# Reshaping an antibody Fv against a YhbY family protein

The surface covered by this Fv is made of a pair of helices, the loops beside them and the nearby end of the chain. It belongs to a putative RNA-binding protein of the YhbY family from Bombilactobacillus, and the sequence used may be one domain of it.

Target: MLNKQQQRFLKKRAQKLPASLQIGKNGLAVTNLEQLQQQLNNQELVKVSVLQNAIVSPIDVITAVQNFDRRILKIQAIGRVIVFYKRAPQKAKRNLSLEVDQIR

Starting Fv: VH: EVKLVESGGGLGQPGGSLRLSCATSGFTFGNSQMNWARQPPGKALEWLGFIVAGTSDRTTEYSASVKGRFTISRDNSQGILYLQMNTLRAEDSATYYCARDENAAMAYWGQGTSVTVSS VL: DVLMTQTPLSLPVSLGDQASISCRFSQSSAESLVGTFVEWYLQKSGQSPKLLIYKLSNRASGVPDRFSGSGSGTDFTLKISRVEAEDLGVYYCFQGYEPPYTFGGGTKLEIK

The predicted pose of the binder on its target:
């Protein structure tokens, strides 16, 4: 579990993010999960919108994401909007995670 | 029913190679991160590495004990996980397990396959 | 690498006792987030490991409520409120947060 200050920092940073991935009728398809993983590998923080036409719930999406890549953390879920965080595997792309690591 | 069945174990030579397979069924293999672990006789479990799910990002991580010698790969169309073991050593003698992640934990394990590396 | 140090190595009990197994995370220099991904496994003789606890305190499917996980910082505990014969075996803690992932050295729960 991220500590309280780290979680607060990430939630605050996420307020300014637009949803960059929408989960619709293909929500548990490998291609959607790969897109999320690729965005997280580059940006470390991604906001996902689960569209009304999805046959999956936000909880189903969270479970599928965590089965797909253990390193993806759920930071926030409000209604049908989910915020995920992941430390980039490539050190050169670690910007946000380096800021998070400095927070006590 | 989720099933994981390891195979390919047996007797190996120091400096030689073996390839282990983990045949899977009962779940969508391409959507699951997979792991290898081992246990030398009478000793503790050791995590060896993982491979993330998907087709385009084949990120792998390894324990220090096997990094550079072992390679994890997957065939999502056949539902098979592989462990390529090169430059075998006596300390690689162990039971080898594959494991499937669920809820960010190794919830499903195979029964294991035995590897013996003779001196 | 993150090391997980388990104590005790052997825990003799009578059936019905409360048992407590400790796992301590070692870290080199950075703030630890390992607590989010502490897992506990039971391995009975001749069997594959079985997941008991994930994400610090969540029981896996089918695990009785006499098992509980807790902890903070670098110190984590698995408790068994009333030990039964089926609980005997070797317990492992595991950190699944920062690769390479690591098991503890194991704790054998056995009859006095």
């Amino acid at each position: 579990m991220l500590n309280k200050q780290q979680q607060r920092f990430l939630k605050k940073r996420a307020q300014k993010l637009p949803a960059s991935l929408q989960i619709g009728k293909n929500g548990l398809a490998v291609t959607n999960l790969e897109q999320l993983q690729q965005q997280l590998n580059n940006q470390e923080l991604v906001k996902v919108s689960v569209l009304q036409n999805a046959i999956v719930s936000p909880i189903d999406v969270i479970t599928a994401v965590q089965n797909f890549d253990r390193r993806i953390l759920k930071i926030q879920a409000i209604g049908r909007v989910i915020v995920f965080y992941k430390r980039a595997p490539q050190k050169a792309k670690r910007n946000l995670s380096l800021e998070v690591d400095q927070i006590r | 029913e989720v099933k994981l069945v390891e195979s390919g174990g047996g007797l190996g030579q120091p400096g030689g190679s073996l390839r282990l397979s983990c045949a899977t069924s009962g779940f969508t293999f391409g959507n699951s991160q997979m792991n290898w672990a081992r246990q030398p006789p009478g000793k503790a479990l050791e995590w060896l590495g993982f491979i993330v799910a998907g087709t385009s990002d084949r990120t792998t991580e390894y324990s220090a004990s096997v990094k550079g010698r072992f390679t994890i790969s997957r065939d999502n169309s056949q539902g098979i996980l592989y462990l390529q073991m090169n430059t075998l050593r006596a300390e690689d003698s162990a039971t080898y397990y594959c494991a499937r992640d669920e809820n960010a934990a190794m919830a499903y394990w195979g029964q294991g396959t035995s590897v013996t590396v003779s001196s | 690498d993150v090391l997980m140090t388990q104590t005790p190595l052997s825990l003799p009990v009578s059936l019905g006792d409360q048992a407590s197994i400790s796992c301590r995370f070692s870290q080199s220099s950075a703030e630890s987030l390992v607590g989010t991904f502490v897992e506990w496994y039971l391995q009975k003789s001749g069997q594959s490991p079985k997941l008991l606890i994930y994400k610090l305190s969540n029981r896996a499917s089918g695990v009785p409520d006499r098992f509980s996980g807790s902890g903070s910082g670098t110190d984590f505990t698995l408790k068994i409120s009333r030990v039964e014969a089926e609980d005997l075996g070797v317990y492992y803690c595991f950190q699944g947060y920062e690769p390479p992932y690591t098991f503890g050295g194991g704790t054998k729960l056995e009859i006095k």

Every structure and binding effect described here was computed, not measured. Numbering is sequential along each chain, and residues marked VH or VL are the antibody's. Each mutant was compared with its parent, the best design up to that point.

At the start, VH lay against the target's helix ending in Asn67 and Phe68 and reached across to Leu28 and Glu34. In the loop after that helix, target Arg70 formed salt bridges with VH Asp101 and VL Glu39.

## 1. CDR-H3 and CDR-L3

VH D101E with VL Y97D was predicted to leave binding about the same. The longer VH Glu101 kept the salt bridge to target Arg70, so this spot seemed to accept either acid. VL Asp97 met target Met1, and the VH Ala104 backbone gained a hydrogen bond to Arg70, without net benefit. The starting design remained the parent.

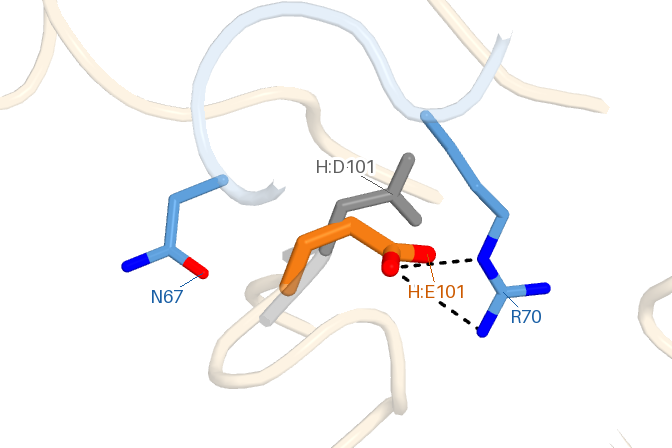
VH D101E beside target Asn67 and Arg70, with the old side chain gray, the new one orange and target residues blue. Throughout, dashed lines are the polar contacts of just the one model drawn; some don't hold up in repeat predictions, and the text doesn't count them.

## 2. CDR-H2 and CDR-L1

VH F50W/A53I with VL E31Y was predicted to weaken binding greatly and was dropped. In the parent, VH Phe50 lay against target Arg71, while VH Ala53 touched target Phe68 and hydrogen-bonded to it backbone to backbone. VL Glu31 had no lasting contact. The mutant could not be placed reliably, so crowding by the larger VH side chains is only an inference.

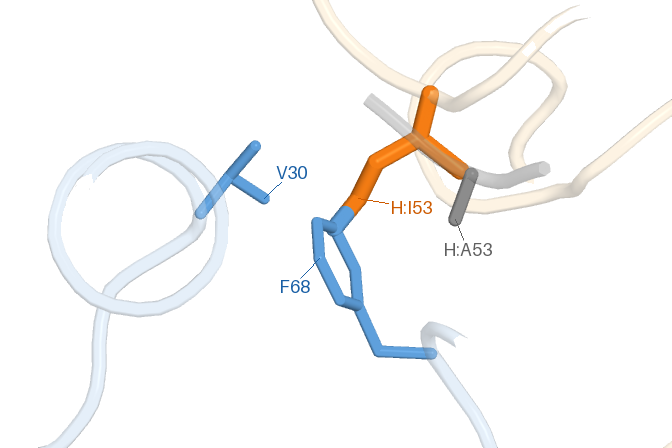
VH A53I with target Val30 and Phe68.

## 3. CDR-H2 and CDR-L3

VH G54K with VL F94W gave a large predicted loss, and the parent stayed. VH Gly54 had skimmed target Val30, Glu34 and Phe68, and VL Phe94 had grazed target Arg70. Lysine might seem a natural partner for Glu34, but no dependable complex emerged. Either enlarged side chain may have lacked room.

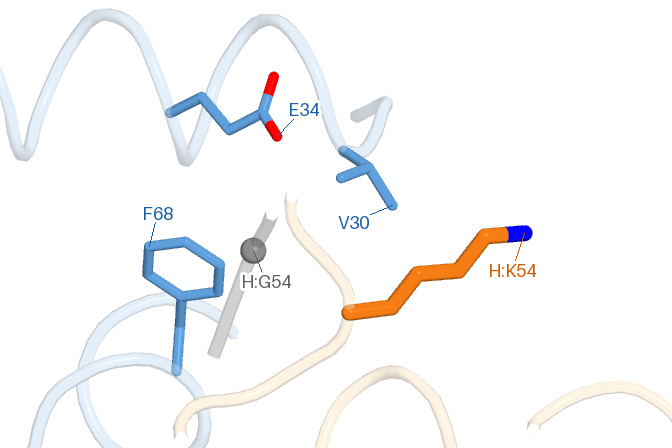
VH G54K with target Val30, Glu34 and Phe68.

## 4. CDR-H2 and CDR-L1

The mutant carrying VH A53M and VL T36M was predicted to bind far worse and was set aside. Its placement was again uncertain. VL Thr36 had made no regular contact, which casts suspicion on VH 53: even flexible methionine may be too large where the backbone must approach target Phe68.

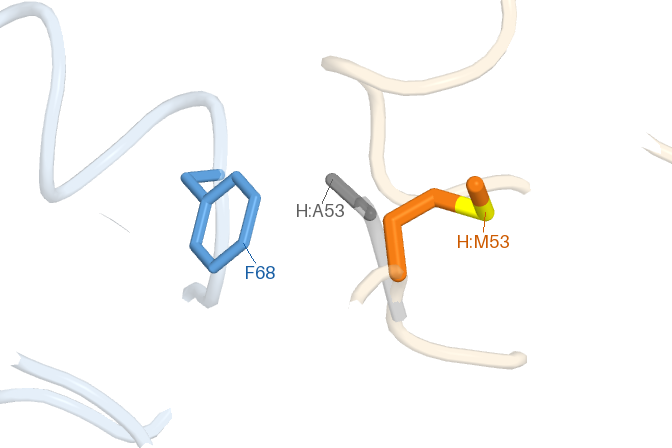
VH A53M with target Phe68.

## 5. CDR-H1 and CDR-H3

VH N31F/E102N was predicted to strengthen binding and became the parent. VH Asn31 had hydrogen-bonded to the backbone of target Leu28; the phenylalanine instead covered Ala29 and Val30, a nonpolar patch well suited to a ring. VH Asn102 hydrogen-bonded to target Asn67, which the glutamate had only brushed. Either change could account for the gain.

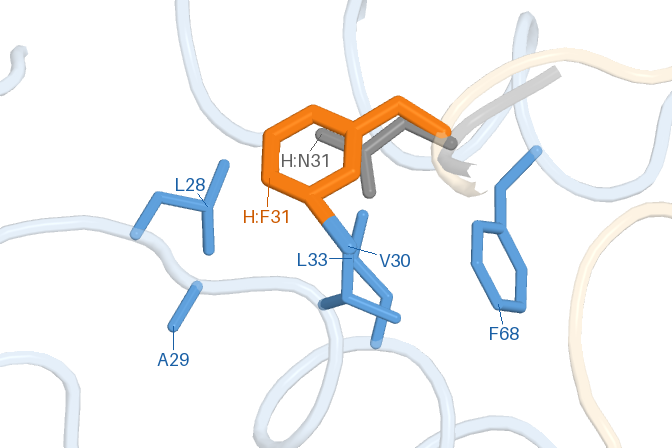
VH N31F among target Leu28, Ala29, Val30, Leu33 and Phe68.

## 6. CDR-H2 and CDR-L3

VH G54S with VL Y97F/Y101F was predicted to be harmless but no improvement, and was not kept. VH Ser54 hydrogen-bonded to target Glu34, so a small side chain could fit there. VL Phe97 met target Arg87, and VL Phe101 lay against Arg70 as the tyrosine had, suggesting that the hydroxyl was dispensable. CDR-L1 also picked up contacts with target Met1 and Leu73, yet the outcome did not reflect these additions.

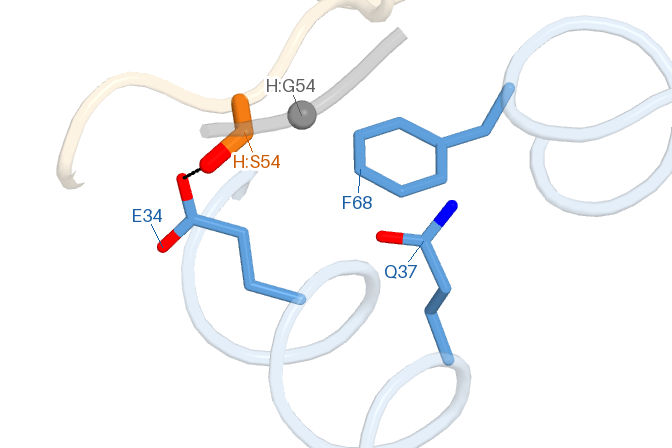
VH G54S with target Glu34, Gln37 and Phe68.

## 7. CDR-H2 and CDR-H3

A predicted gain followed VH A53G/D57S/N102Y, which was carried forward. VH Gly53 kept the backbone hydrogen bond to target Phe68 with no side chain to accommodate. VH Ser57 gave up the aspartate's contacts with target Gln37, Asn41 and Lys86, but also removed a negative charge near target Asp69, perhaps relieving repulsion. VH Tyr102 rested against Asn67 in place of a hydrogen bond, and framework VH Glu61 gained a salt bridge to target Arg71.

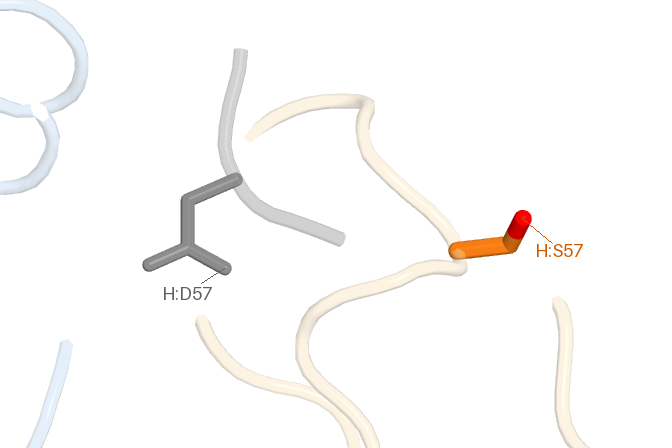
VH D57S, with the old binder laid onto the new pose and no target residue close enough to draw.

## 8. CDR-H1 and CDR-L3

VH Q33L with VL Y101W was predicted to improve binding and replaced the parent. VH Leu33 lost the glutamine's hydrogen bond to the Arg70 backbone but kept the main-chain pairing with target Asn67. VL Trp101 offered Arg70 a broader ring, which generally suits arginine's flat, charged end. VH Asn103 and VL Lys55 gained hydrogen bonds to target Gln66, as did VL Thr36 to Met1, while the VH Glu61 salt bridge lapsed.

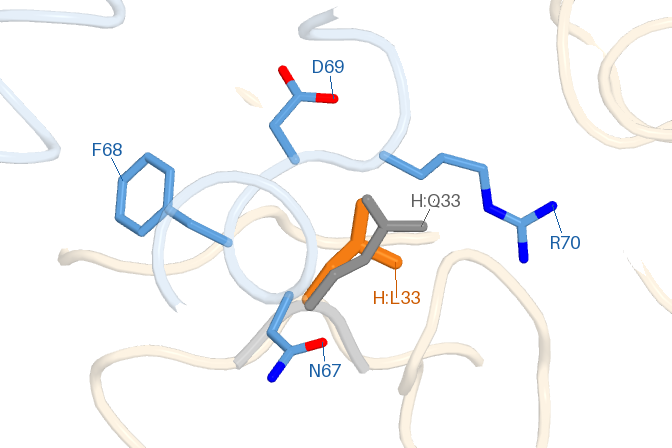
VH Q33L with target Asn67, Phe68, Asp69 and Arg70.

## 9. CDR-H1 and CDR-L1

VH G30A with VL S29E/T36S was predicted to be helpful and became the next parent. VL Glu29 formed a salt bridge with target Arg87 where the serine had been idle, though it also approached the like charge of target Asp101. VL Ser36 preserved the threonine's hold on Met1, and VH Ala30 still only grazed target Val30. The gain may have come from CDR-L1, which added contacts with Arg87 and Gln6 while VL Leu33 left Met1.

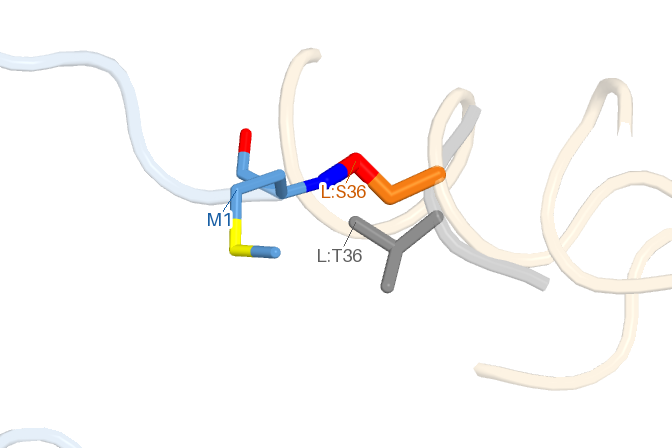
VL T36S with target Met1.

## 10. CDR-H2, CDR-H3 and CDR-L1

VH G53Q/D101Y with VL S36N was predicted to impair binding severely and was discarded. No trustworthy pose was found. The changes added bulk beside target Phe68, removed an acidic partner of Arg70 and altered a residue hydrogen-bonded to the Met1 backbone. Any of these could have contributed.

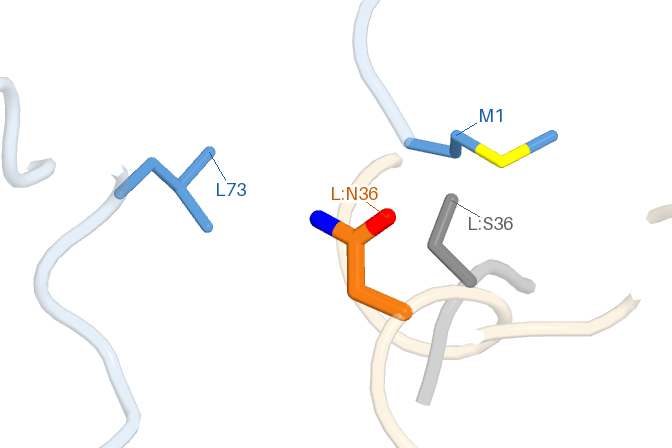
VL S36N with target Met1 and Leu73.

## 11. CDR-H1 and CDR-L3

With VH S32F and VL Y97N/P99V, the Fv was predicted to bind better, and this mutant became the parent. VH Phe32 lay against target Asn67, which the serine had hardly reached. VL 97 moved from target Arg71 to Met1, and VL Val99 lost the proline's faint contact with Arg71. VH Ala30 closed onto target Val30 and the VH Glu61 bridge to Arg71 returned, while CDR-L1 released Arg87 and Gln6. Closer VH packing plausibly outweighed those losses.

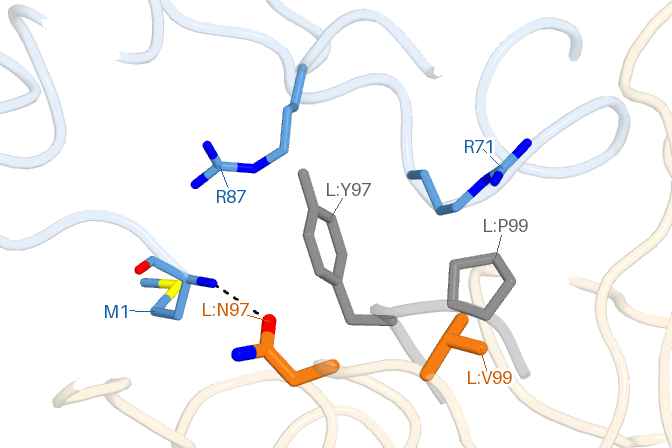
VL Y97N/P99V with target Met1, Arg71 and Arg87.

## 12. CDR-H1, CDR-H2 and CDR-L3

VH L33F/G53N with VL N97V brought a large predicted loss and went no further. In the parent, VH Leu33 and Gly53 paired their backbones with target Asn67 and Phe68, the leucine also touched Asp69, and VL Asn97 met Met1. The mutant had no credible placement. Larger VH side chains may have held the backbones apart.

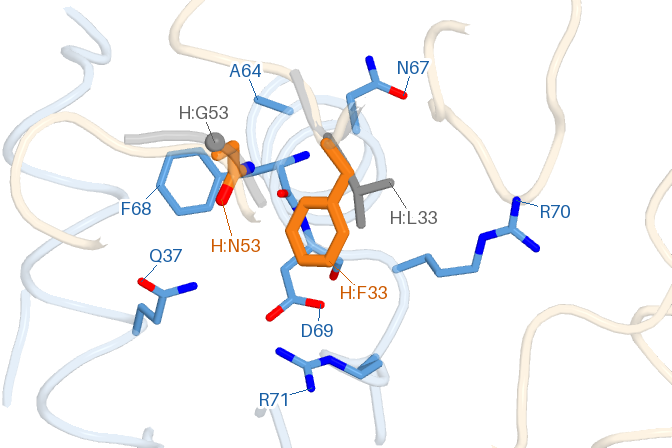
VH L33F/G53N laid onto the parent's pose, with target residues including Asn67, Phe68, Asp69 and Arg70.

## 13. CDR-H1 and CDR-H3

VH F31R/N103D was predicted to weaken binding, so the parent was retained. VH Arg31 hydrogen-bonded to the backbones of target Leu28 and Phe68 but gave up the ring's coverage of Ala29, Val30 and Leu33. VH Asp103 kept its backbone hydrogen bond to Asn67. The lost nonpolar packing is the likelier cause, although the new charge at VH 103 was not tested alone.

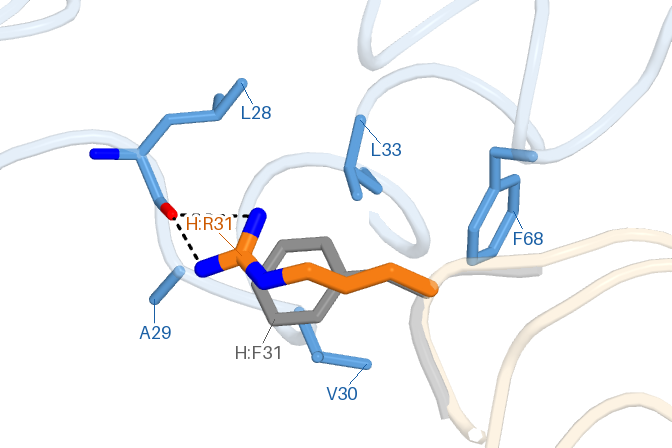
VH F31R among target Leu28, Ala29, Val30, Leu33 and Phe68.

## 14. CDR-H1 and CDR-L2

VH F32T with VL K55E was predicted to be very harmful and was not adopted. VH Thr32 scarcely reached target Asn67, and VL Glu55 lost the lysine's hydrogen bond to Gln66. VH Tyr102, Ala30 and Glu61 also lost their partners, suggesting a wider loosening that new VL contacts with target Leu2 and Arg70 did not offset.

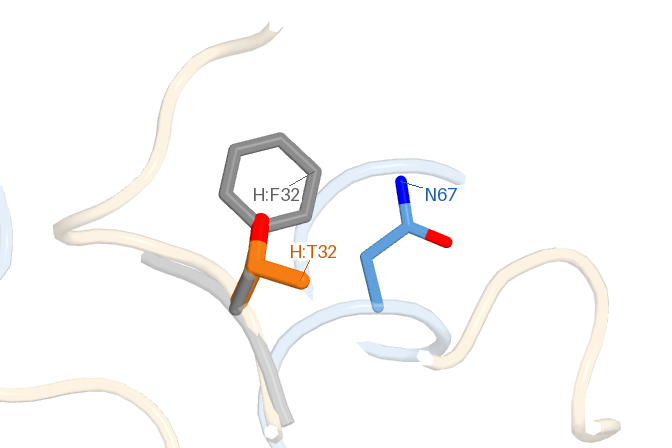
VH F32T with target Asn67.

## 15. CDR-H1 and CDR-H2

For VH A30V/F31N/G53A, the Fv was predicted to bind much worse, and the parent stood. VH Val30 still touched the target's Val30, and VH Ala53 kept the backbone bond to Phe68 while adding side-chain contact. VH Asn31, however, only skimmed the surface. As with arginine, a polar residue left the Ala29, Val30 and Leu33 patch poorly covered, which probably explains at least part of the loss.

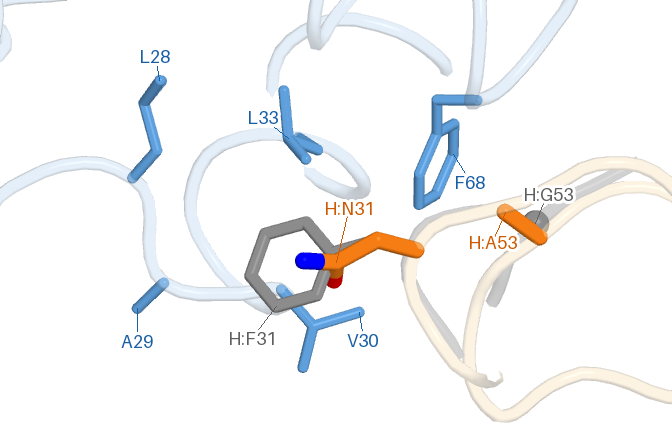
VH F31N/G53A with target Leu28, Ala29, Val30, Leu33 and Phe68.

## 16. CDR-H1, CDR-H3 and CDR-L2

VH A30L/D101L with VL K55R was predicted to weaken binding sharply and was left behind. VH Leu30 stayed on target Val30, but VH Leu101 traded the Arg70 salt bridge for contact with Asn67, which VH Tyr102 no longer covered. VL Arg55 kept the positive charge but lost the hydrogen bond to Gln66. New contacts at the target's N-terminus apparently could not replace these polar pairings.

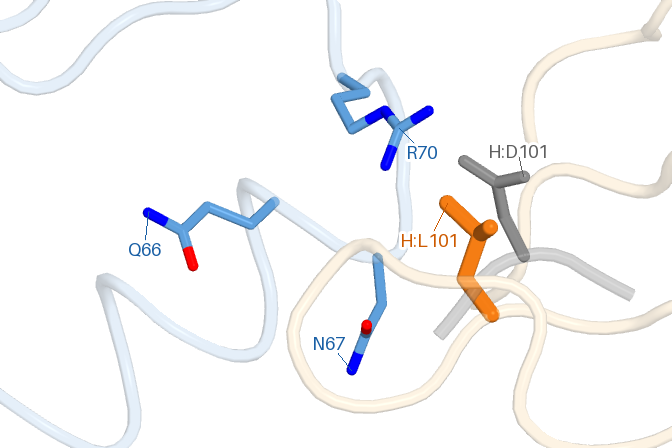
VH D101L with target Gln66, Asn67 and Arg70.

## 17. CDR-H2 and CDR-H3

VH V52Y/D101Y/A105D produced a large predicted loss and was not taken forward. VH Val52 had sat against target Asp69, VH Asp101 had paired with Arg70, and VH Ala105 had just reached that arginine. Without a reliable model the cause is uncertain. Tyrosine may have crowded Asp69, and an acid at VH 105 did not rescue the mutant.

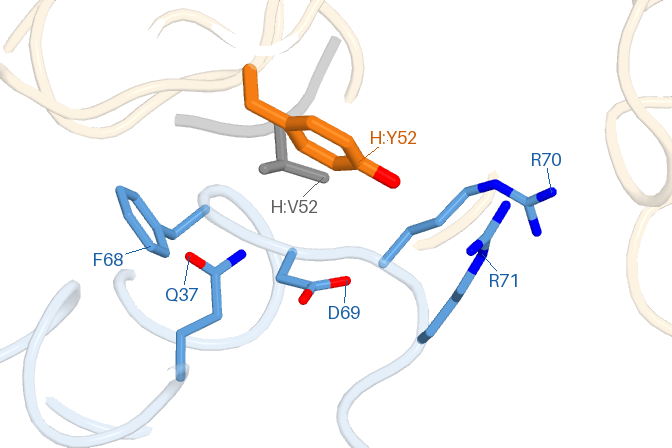
VH V52Y with target Gln37, Phe68, Asp69, Arg70 and Arg71.

## What this target wants

The best design was mutant 11, predicted to bind far better than the start and with a confidently modelled interface. It carried VH G30A/N31F/S32F/Q33L/A53G/D57S/E102Y and VL S29E/T36S/Y97N/P99V/Y101W.

Final Fv: VH: EVKLVESGGGLGQPGGSLRLSCATSGFTFAFFLMNWARQPPGKALEWLGFIVGGTSSRTTEYSASVKGRFTISRDNSQGILYLQMNTLRAEDSATYYCARDYNAAMAYWGQGTSVTVSS VL: DVLMTQTPLSLPVSLGDQASISCRFSQSEAESLVGSFVEWYLQKSGQSPKLLIYKLSNRASGVPDRFSGSGSGTDFTLKISRVEAEDLGVYYCFQGNEVPWTFGGGTKLEIK

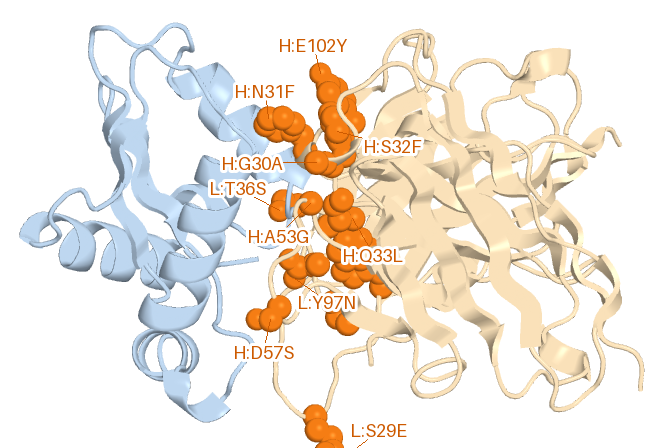
The final complex, with the target pale blue, the binder pale orange and side chains that differ from the start as orange spheres.

Because changes always came in groups, preferences at single positions remain inferences. The predictions favor a close fit to target residues 66 to 71, with the backbones of VH 33 and 53 paired to Asn67 and Phe68. Leucine suited VH 33 and glycine suited VH 53. Around them, the favored design placed aromatic rings at VH 32 and 102 against Asn67, phenylalanine at VH 31 over Ala29, Val30 and Leu33, and lysine at VL 55 beside Gln66.

For target Arg70, the predictions favor an acid at VH 101 and an aromatic ring at VL 101, alongside the unchanged VL Glu39. Target Arg71 was similarly met by VH Phe50 and Glu61. Peripheral VL contacts with Met1 and Arg87 came and went, and were a poor guide to the outcome.

The changes to avoid are those that recurred in predicted losses: anything larger than alanine at VH 53, a polar residue at VH 31, and loss of the acid at VH 101. With less evidence, the predictions also discourage bulk elsewhere in CDR-H2 and replacement of VL Lys55.